Design review of a minibinder against a PadR-type transcription regulator

The target is the transcription regulator PadR N-terminal domain-containing protein from Candidatus Aminicenantes bacterium.

Target sequence: MRREMTYLSRIEEILLLAIWKLKENAYGIAIRRQVEKDTGISWLSEAIYAPLSRLKDKGYVTSIKAQRSTEKGGRPRIYYQLSPSGLGKLASLQKVNQSLWEGVPDLKKAAENG

Starting binder sequence: HLSKEAQEMIKEMVELSEKIFQSERDKDAKRYLKQFKEVYAEFRGKFGGEKGLVEKYENAAKLLEKFVYGGL

Predicted complex (target, then binder):
Amino acid sequence: MRREMTYLSRIEEILLLAIWKLKENAYGIAIRRQVEKDTGISWLSEAIYAPLSRLKDKGYVTSIKAQRSTEKGGRPRIYYQLSPSGLGKLASLQKVNQSLWEGVPDLKKAAENG
Amino acid sequence: HLSKEAQEMIKEMVELSEKIFQSERDKDAKRYLKQFKEVYAEFRGKFGGEKGLVEKYENAAKLLEKFVYGGL
């Protein structure tokens, strides 16, 4: 098997950040709402849940089930948390982003003078 | 370019997918998943030459199954 650097897609990075921001409240509907808030884009549920499943398979995210209702047949909420490796990956990406933006002025001002 | 019939079946699968993810009761999620699989089977039968779309909706069916029964 070829050794590869582990890359996150843009949506995977956005999801890790959304989970971090939500703390103990990171369940599916809340995560989708947070992603929509952070990106300004409306997302279909599959576009959230497919990469979320892959993040869990990669070990960057863990989950627990919490029963919302005493009513039989109700579907439990699934709460997500960053694993230590997920938080480490997010912290690494934060550092990279800070470096990429270093020295870049207010781009709104640059666009106004252009 | 996809035929109008293919586009309508895709729209139906997408709408059923949203209903599944939004279901609060197991019986609703399972009912919509059965409907999704029926539309997918017909789509595959009529448009099996669209290999990329068939793979896409095969994968969607697997994710939905995991969501409904596995608690993804």

Nothing was tested in the laboratory, so all structures and effects on binding are a model's predictions.

The first mutant, p.Arg25Asp/p.Ala60Ser/p.Ala61Val, is a better predicted binder than the starting design. In the binder's loop after helix 1, Arg25 formed a salt bridge with target Glu71 and a hydrogen bond to the backbone of target Lys72. Asp25 gives these up and only grazes the target's Lys72, Gly73 and Arg75, though its negative charge may suit that basic loop. On binder helix 3, Ala60 hardly reached target Glu46, whereas the Ser60 hydroxyl hydrogen-bonds to it, and binder Leu63 now packs against Glu46 too. Position 61 has no lasting target contact as Ala or Val. The new hydrogen bond is a plausible contributor, but no edit can be credited separately. All three are carried forward in the best design so far.

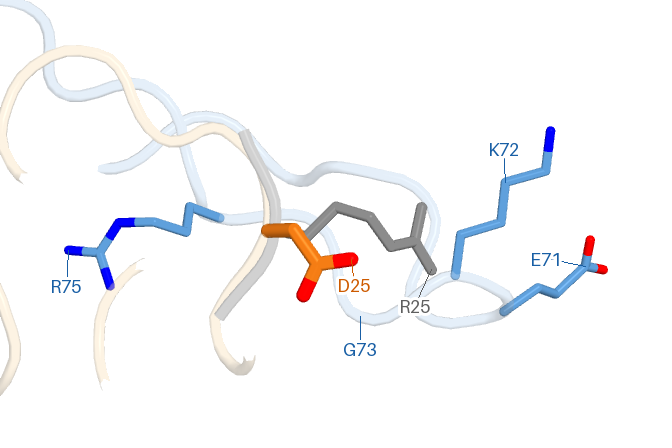
The p.Arg25Asp edit beside target Glu71, Lys72, Gly73 and Arg75, with the old side chain gray, the new one orange and target residues blue. The close-ups each come from a single predicted structure, whose polar contacts are dashed; only those that persist from model to model count as bonds in the text.

With p.Glu18Gln, the design becomes a far poorer predicted binder. Glu18, on binder helix 1, forms a salt bridge with target Arg32, packs against target Leu44 and Ser45, and hydrogen-bonds to the side chain and backbone of Ser45. Gln18 merely brushes Leu44 and Ser45. Binder Val14 also loses its packing on Leu44, and binder Val68 its backbone hydrogen bond to target Arg75, while binder Gly71 gains one to target Lys56. Glutamine is nearly the size of glutamate, which suggests that the charged carboxylate holds this network together. Glu18 stays.

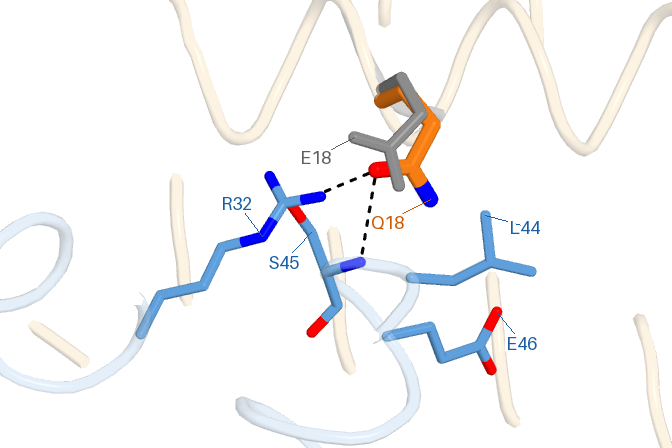
The p.Glu18Gln edit with target Arg32, Leu44, Ser45 and Glu46.

The mutant p.Glu18Tyr is a much poorer predicted binder than the best design so far. It cannot be placed reliably on the target, so its contacts are unknown. A bulky, neutral ring probably cannot replace a carboxylate that engages both Arg32 and Ser45 of the target.

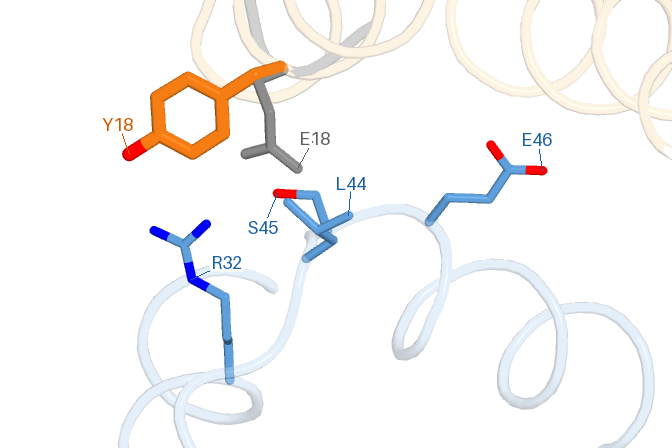
The p.Glu18Tyr mutant laid onto the earlier design's pose, with target Arg32, Leu44, Ser45 and Glu46.

On binder helix 3, p.Lys66Leu gives a poorer predicted binder. Lys66 hydrogen-bonds to target Ser53 and forms a salt bridge with target Asp57. Leucine can do neither and only skims Ser53, and the backbone hydrogen bond from binder Leu72 to target Tyr80 also disappears. This polar patch seems to prefer a long, positively charged side chain, and Lys66 is kept.

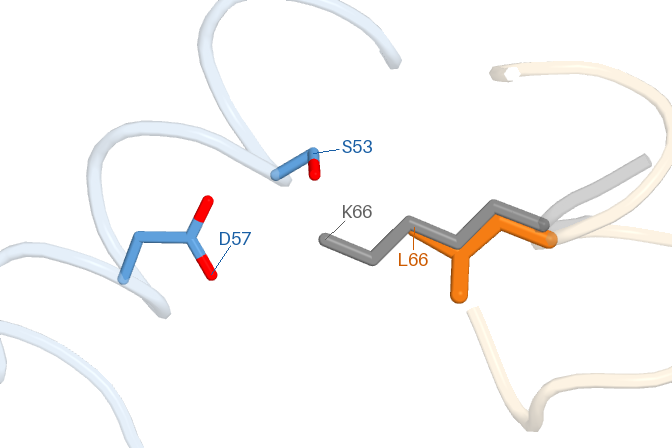
The p.Lys66Leu edit with target Ser53 and Asp57.

Combining p.Phe21Val/p.Asp25Leu/p.Lys66His yields a far poorer predicted binder, with no dependable placement on the target. Phe21, on binder helix 1, lies against the target's Ser45, Glu46 and Tyr49, a surface that valine is probably too small to cover. Histidine at binder position 66 is shorter than lysine and mostly uncharged, so it may miss target Asp57, while Leu25 removes a negative charge beside the target's basic loop. Any of these could contribute, and none is adopted.

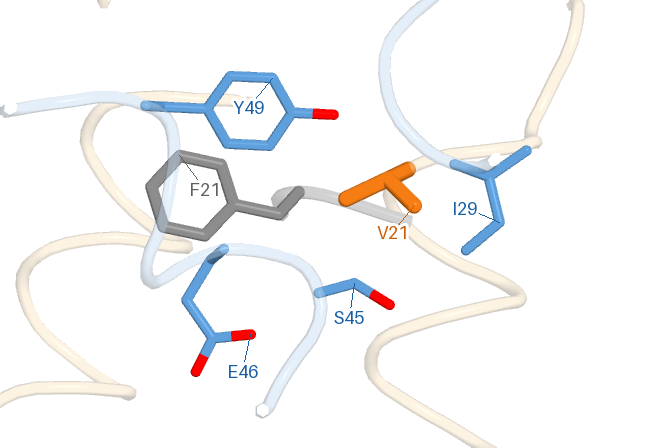
The p.Phe21Val edit with target Ile29, Ser45, Glu46 and Tyr49.

At the binder's C-terminus, p.Leu72Ile leaves predicted binding about the same. Leu72 packs against target Tyr49 and Ser53, and its backbone hydrogen-bonds to target Tyr80. Ile72 makes only glancing contact with those residues and with target Lys56 and Ile78, and binder Val68 loses its backbone hydrogen bond to target Arg75. That these losses cost so little suggests the tail's exact fit is secondary. Leu72 remains.

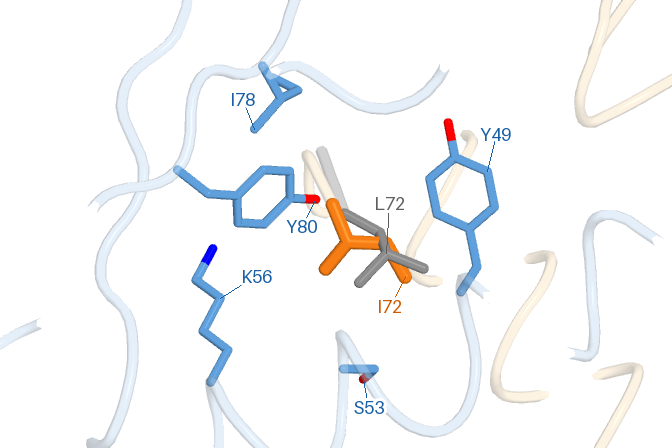
The p.Leu72Ile edit among target Tyr49, Ser53, Lys56, Ile78 and Tyr80.

The mutant p.Ser23Tyr/p.Ala29Ser/p.Leu63Ile is a much poorer predicted binder, and its position on the target is uncertain. In the best design so far, binder Ser23 sits in a loop just within reach of target Arg75, Ala29 on binder helix 2 packs against that arginine, and binder Leu63 rests on target Glu46, Tyr49 and Ala50. Added bulk or polarity could disturb the space around Arg75, and isoleucine, which branches closer to the backbone, could fit less well on the target helix. These effects cannot be separated, and all three edits are dropped.

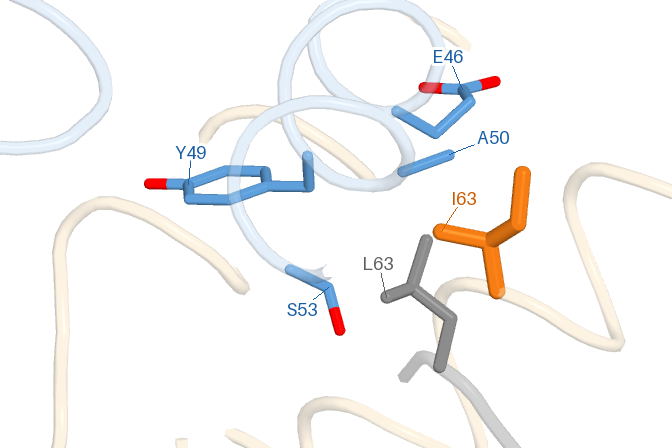
The p.Leu63Ile edit with target Glu46, Tyr49, Ala50 and Ser53.

Predicted binding is essentially unchanged by p.Arg44Lys. Neither side chain at this position on binder helix 2 stays in contact with the target, and the swap preserves the positive charge. The binder keeps Arg44.

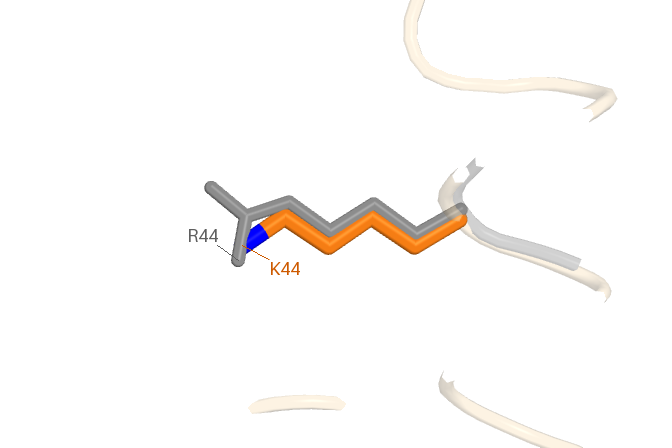
The p.Arg44Lys edit, with no target residue close enough to be drawn.

Introducing p.Asp26Pro makes a far poorer predicted binder. Asp26, at the start of binder helix 2, packs against target Arg75, forms a salt bridge with it, and shares a backbone-to-backbone hydrogen bond with target Gly73. The mutant has no trustworthy pose to inspect. Proline lacks both the negative charge and a backbone NH, and it constrains the chain, so it could undo the hold on this loop in several ways. Asp26 stays.

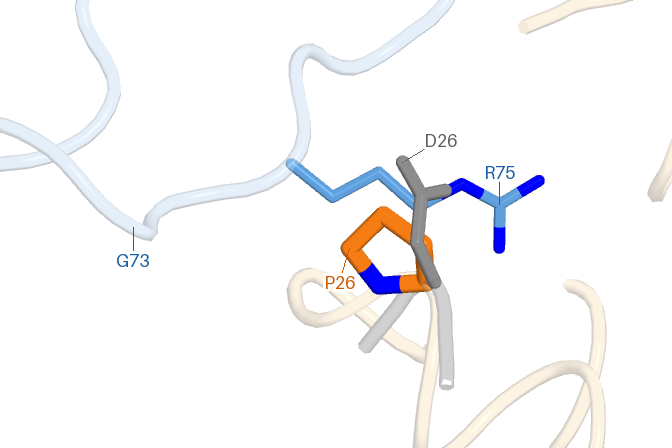
The p.Asp26Pro edit beside target Gly73 and Arg75.

The mutant p.Tyr57Lys is a better predicted binder. Position 57, on binder helix 3, makes no persistent target contact as either residue, and the one change noted at the interface is the loss of binder Leu72's backbone hydrogen bond to target Tyr80. The contacts do not explain the gain, though an effect on the binder's own helix or surface charge is possible. Lys57 joins the three earlier edits in the best design so far.

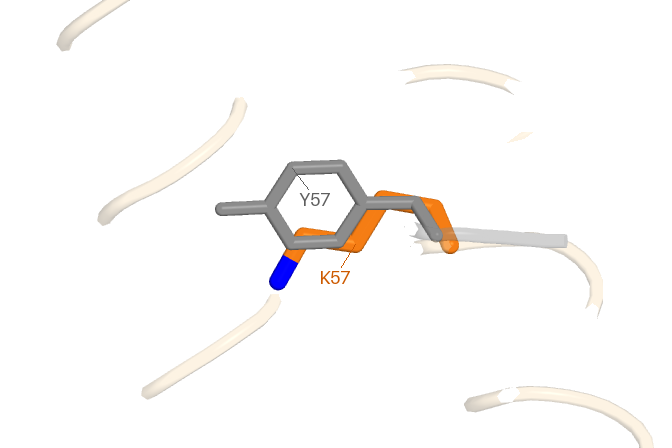
The p.Tyr57Lys edit, with no target residue near enough to be drawn.

Together, p.Phe21Glu/p.Leu63Ile/p.Val68Tyr produce a much poorer predicted binder that finds no reliable pose. Glu21 replaces the binder's ring against target Tyr49 with a negative charge near target Glu46, which could add repulsion to lost packing. Ile63 reshapes the binder side chain lying on those same residues. Binder Val68, on helix 3, hydrogen-bonds to target Arg75 through its backbone, and a large tyrosine might shift that backbone. The share of each edit is unknown, and none is kept.

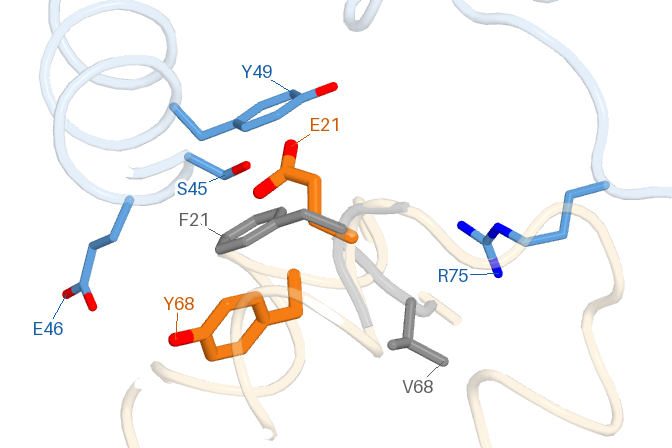
The p.Phe21Glu and p.Val68Tyr edits laid onto the earlier design's pose, with target Ser45, Glu46, Tyr49 and Arg75.

A poorer predicted binder results from p.Gln22Glu/p.Asp25Tyr/p.Arg44Lys. Position 22, on binder helix 1, only grazes target Arg32 as either Gln or Glu, so the added charge finds no salt bridge. Binder Asp25 lightly touched target Gly73 and Arg75, while Tyr25 packs against target Gly74. Binder Asp26 stops packing on Arg75, and the bond from binder Leu72 to target Tyr80 returns. Binder Lys44 still has no steady target contact and was neutral alone, which points toward the other two edits without singling out either. The combination is set aside.

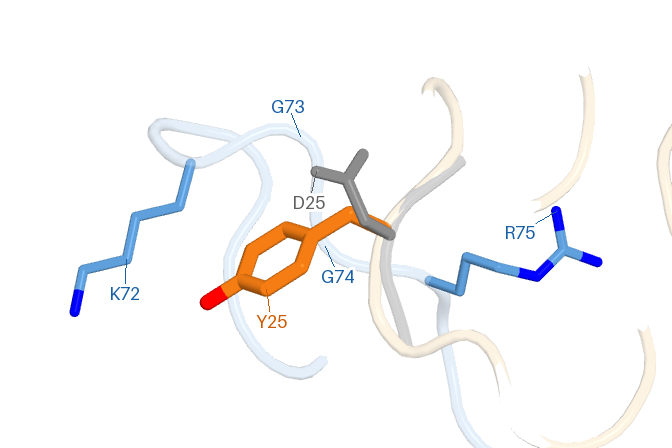
The p.Asp25Tyr edit with target Lys72, Gly73, Gly74 and Arg75.

In the binder's C-terminal loop, p.Gly70Gln also gives a poorer predicted binder. Gly70 has no lasting target contact, whereas Gln70 brushes target Lys65, and binder Leu72 regains its backbone hydrogen bond to target Tyr80. These contacts do not account for the decline. The tail may need a backbone shape that glycine adopts more easily, and Gly70 is retained.

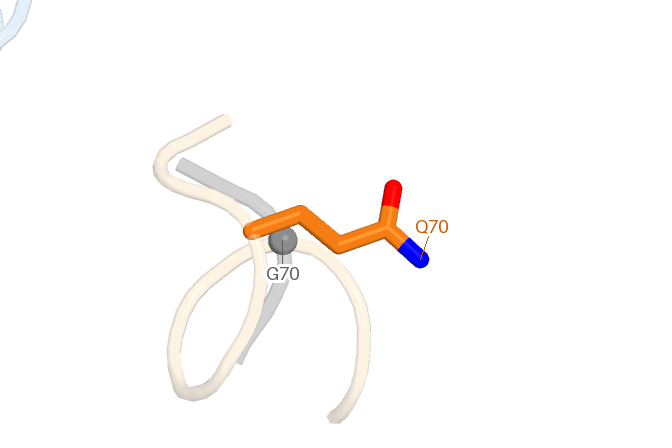
The p.Gly70Gln edit, shown without target residues because none is close enough to be drawn.

The mutant p.Glu18Lys is a far poorer predicted binder and cannot be positioned with confidence. It puts a positive charge where binder Glu18 paired with target Arg32, and lysine's amine cannot accept hydrogen bonds from target Ser45. As with glutamine and tyrosine, the missing carboxylate is the likely cause, here perhaps compounded by repulsion.

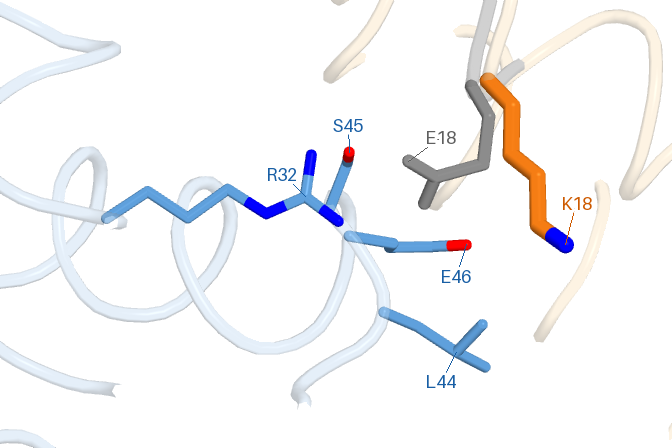
The p.Glu18Lys edit with target Arg32, Leu44, Ser45 and Glu46.

With p.Glu18Arg/p.Phe21Val/p.Leu72Ile, the design is again a much poorer predicted binder with no reliable placement. Binder Arg18 would bring a like charge toward target Arg32, and binder Val21 removes the ring that covered target Ser45, Glu46 and Tyr49. Since p.Leu72Ile made little difference alone, the two helix 1 edits are the likelier causes. None is carried forward.

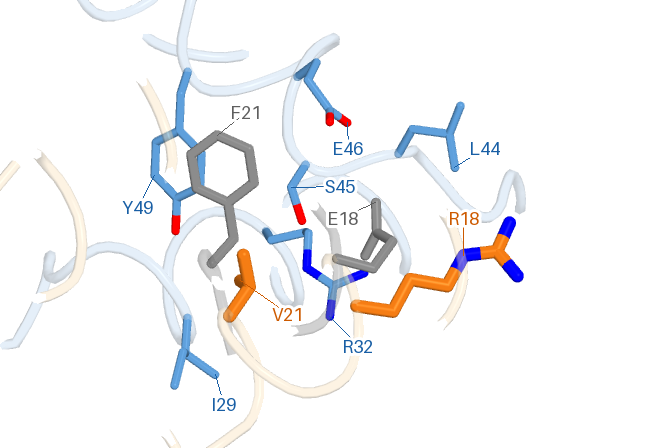
The p.Phe21Val and p.Glu18Arg edits with target Ile29, Arg32, Leu44, Ser45, Glu46 and Tyr49.

The mutant p.Phe21Tyr is about as good a predicted binder as the best design so far. Binder Tyr21 packs against target Ser45, Glu46 and Tyr49 just as phenylalanine does. The shared ring appears to do the work, with the hydroxyl tolerated but adding nothing evident. Phe21 stays.

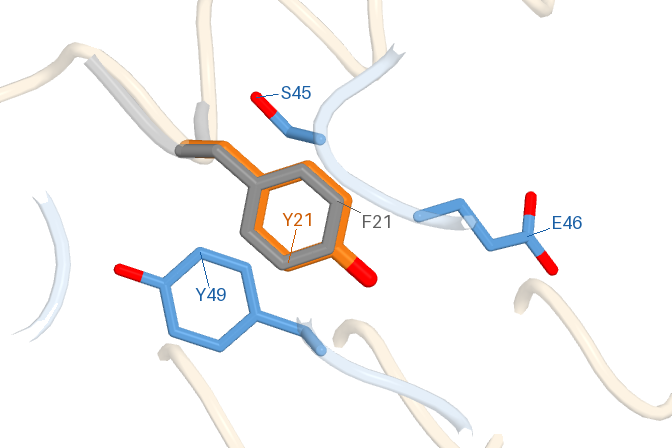
The p.Phe21Tyr edit with target Ser45, Glu46 and Tyr49.

On binder helix 1, p.Val14Ile makes no real difference to predicted binding. Both side chains pack against target Leu44, so this hydrophobic contact seems to have room for an extra carbon without gaining from it. Val14 is kept.

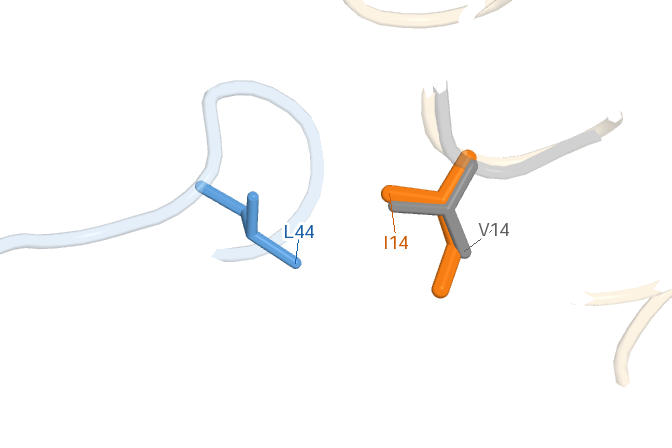
The p.Val14Ile edit beside target Leu44.

The mutant p.Ile10Leu is a comparable predicted binder. This exchange of similar hydrophobic residues lies earlier on binder helix 1, where neither holds a contact with the target. Ile10 remains.

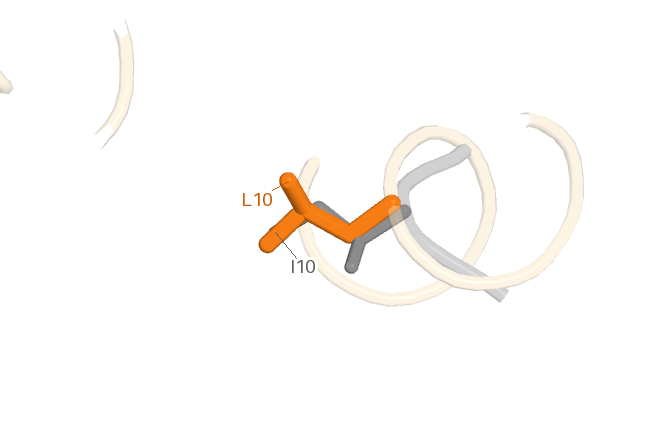
The p.Ile10Leu edit, with no target residue close enough to be drawn.

The combination p.Ser23Tyr/p.Glu24Arg/p.Asp26Lys is a far poorer predicted binder, with an uncertain pose. All three binder positions border target Arg75: Ser23 grazes it, Glu24 hydrogen-bonds to it backbone to backbone, and Asp26 forms the salt bridge while also bonding to target Gly73. Turning two acidic residues basic probably repels this loop, and tyrosine may crowd it, though the edits cannot be weighed individually. They are not adopted.

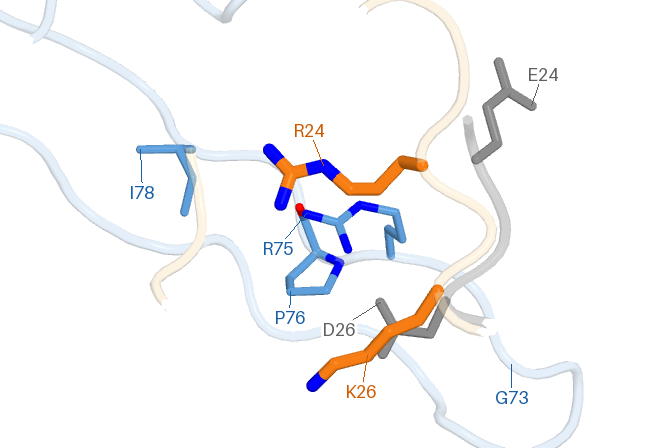
The p.Glu24Arg and p.Asp26Lys edits laid onto the earlier design's pose, with target Gly73, Arg75, Pro76 and Ile78.

The best design overall carries p.Arg25Asp/p.Tyr57Lys/p.Ala60Ser/p.Ala61Val. It is a far better predicted binder than the starting design, and its interface is modelled with confidence.

Final binder sequence: HLSKEAQEMIKEMVELSEKIFQSEDDKDAKRYLKQFKEVYAEFRGKFGGEKGLVEKKENSVKLLEKFVYGGL

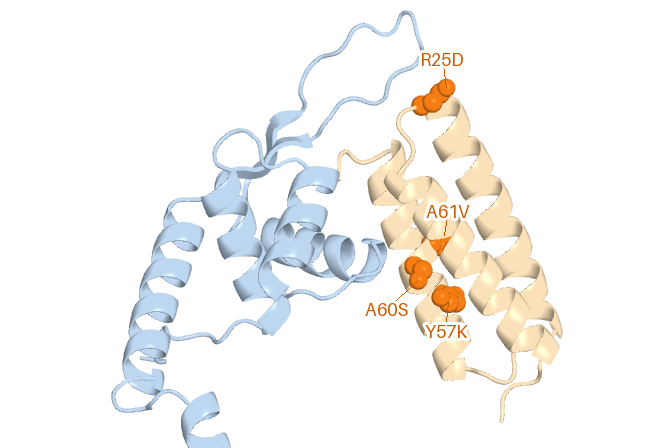
The whole final complex, with the target pale blue, the binder pale orange and the side chains that differ from the start as orange spheres.

Against this target, the predictions most clearly favor glutamate at binder position 18, facing target Arg32 and Ser45. Around the target's Tyr49, they favor an aromatic ring at binder position 21, either Phe or Tyr, alongside binder Leu63, Phe67 and a Leu or Ile at 72. Val or Ile at binder position 14 covers target Leu44, and binder Lys66 supplies the positive charge for target Asp57 and a hydrogen bond to Ser53. The target's Arg75 loop is held by the salt bridge from binder Asp26, packing from binder Ala29, and backbone hydrogen bonds from binder Glu24, Asp26, Phe67 and Val68. Binder Ser60, which bonds to target Glu46, is worth keeping with Asp25 and Val61, since they were favored as a set, as is Lys57 despite its lack of contact.

The predictions argue against neutral or positive residues at binder position 18, proline at 26, leucine at 66 and glutamine in place of Gly70. On weaker evidence from combined edits, they also discourage small or acidic residues at 21, isoleucine at 63, and added bulk or positive charge in the binder segment facing target Arg75.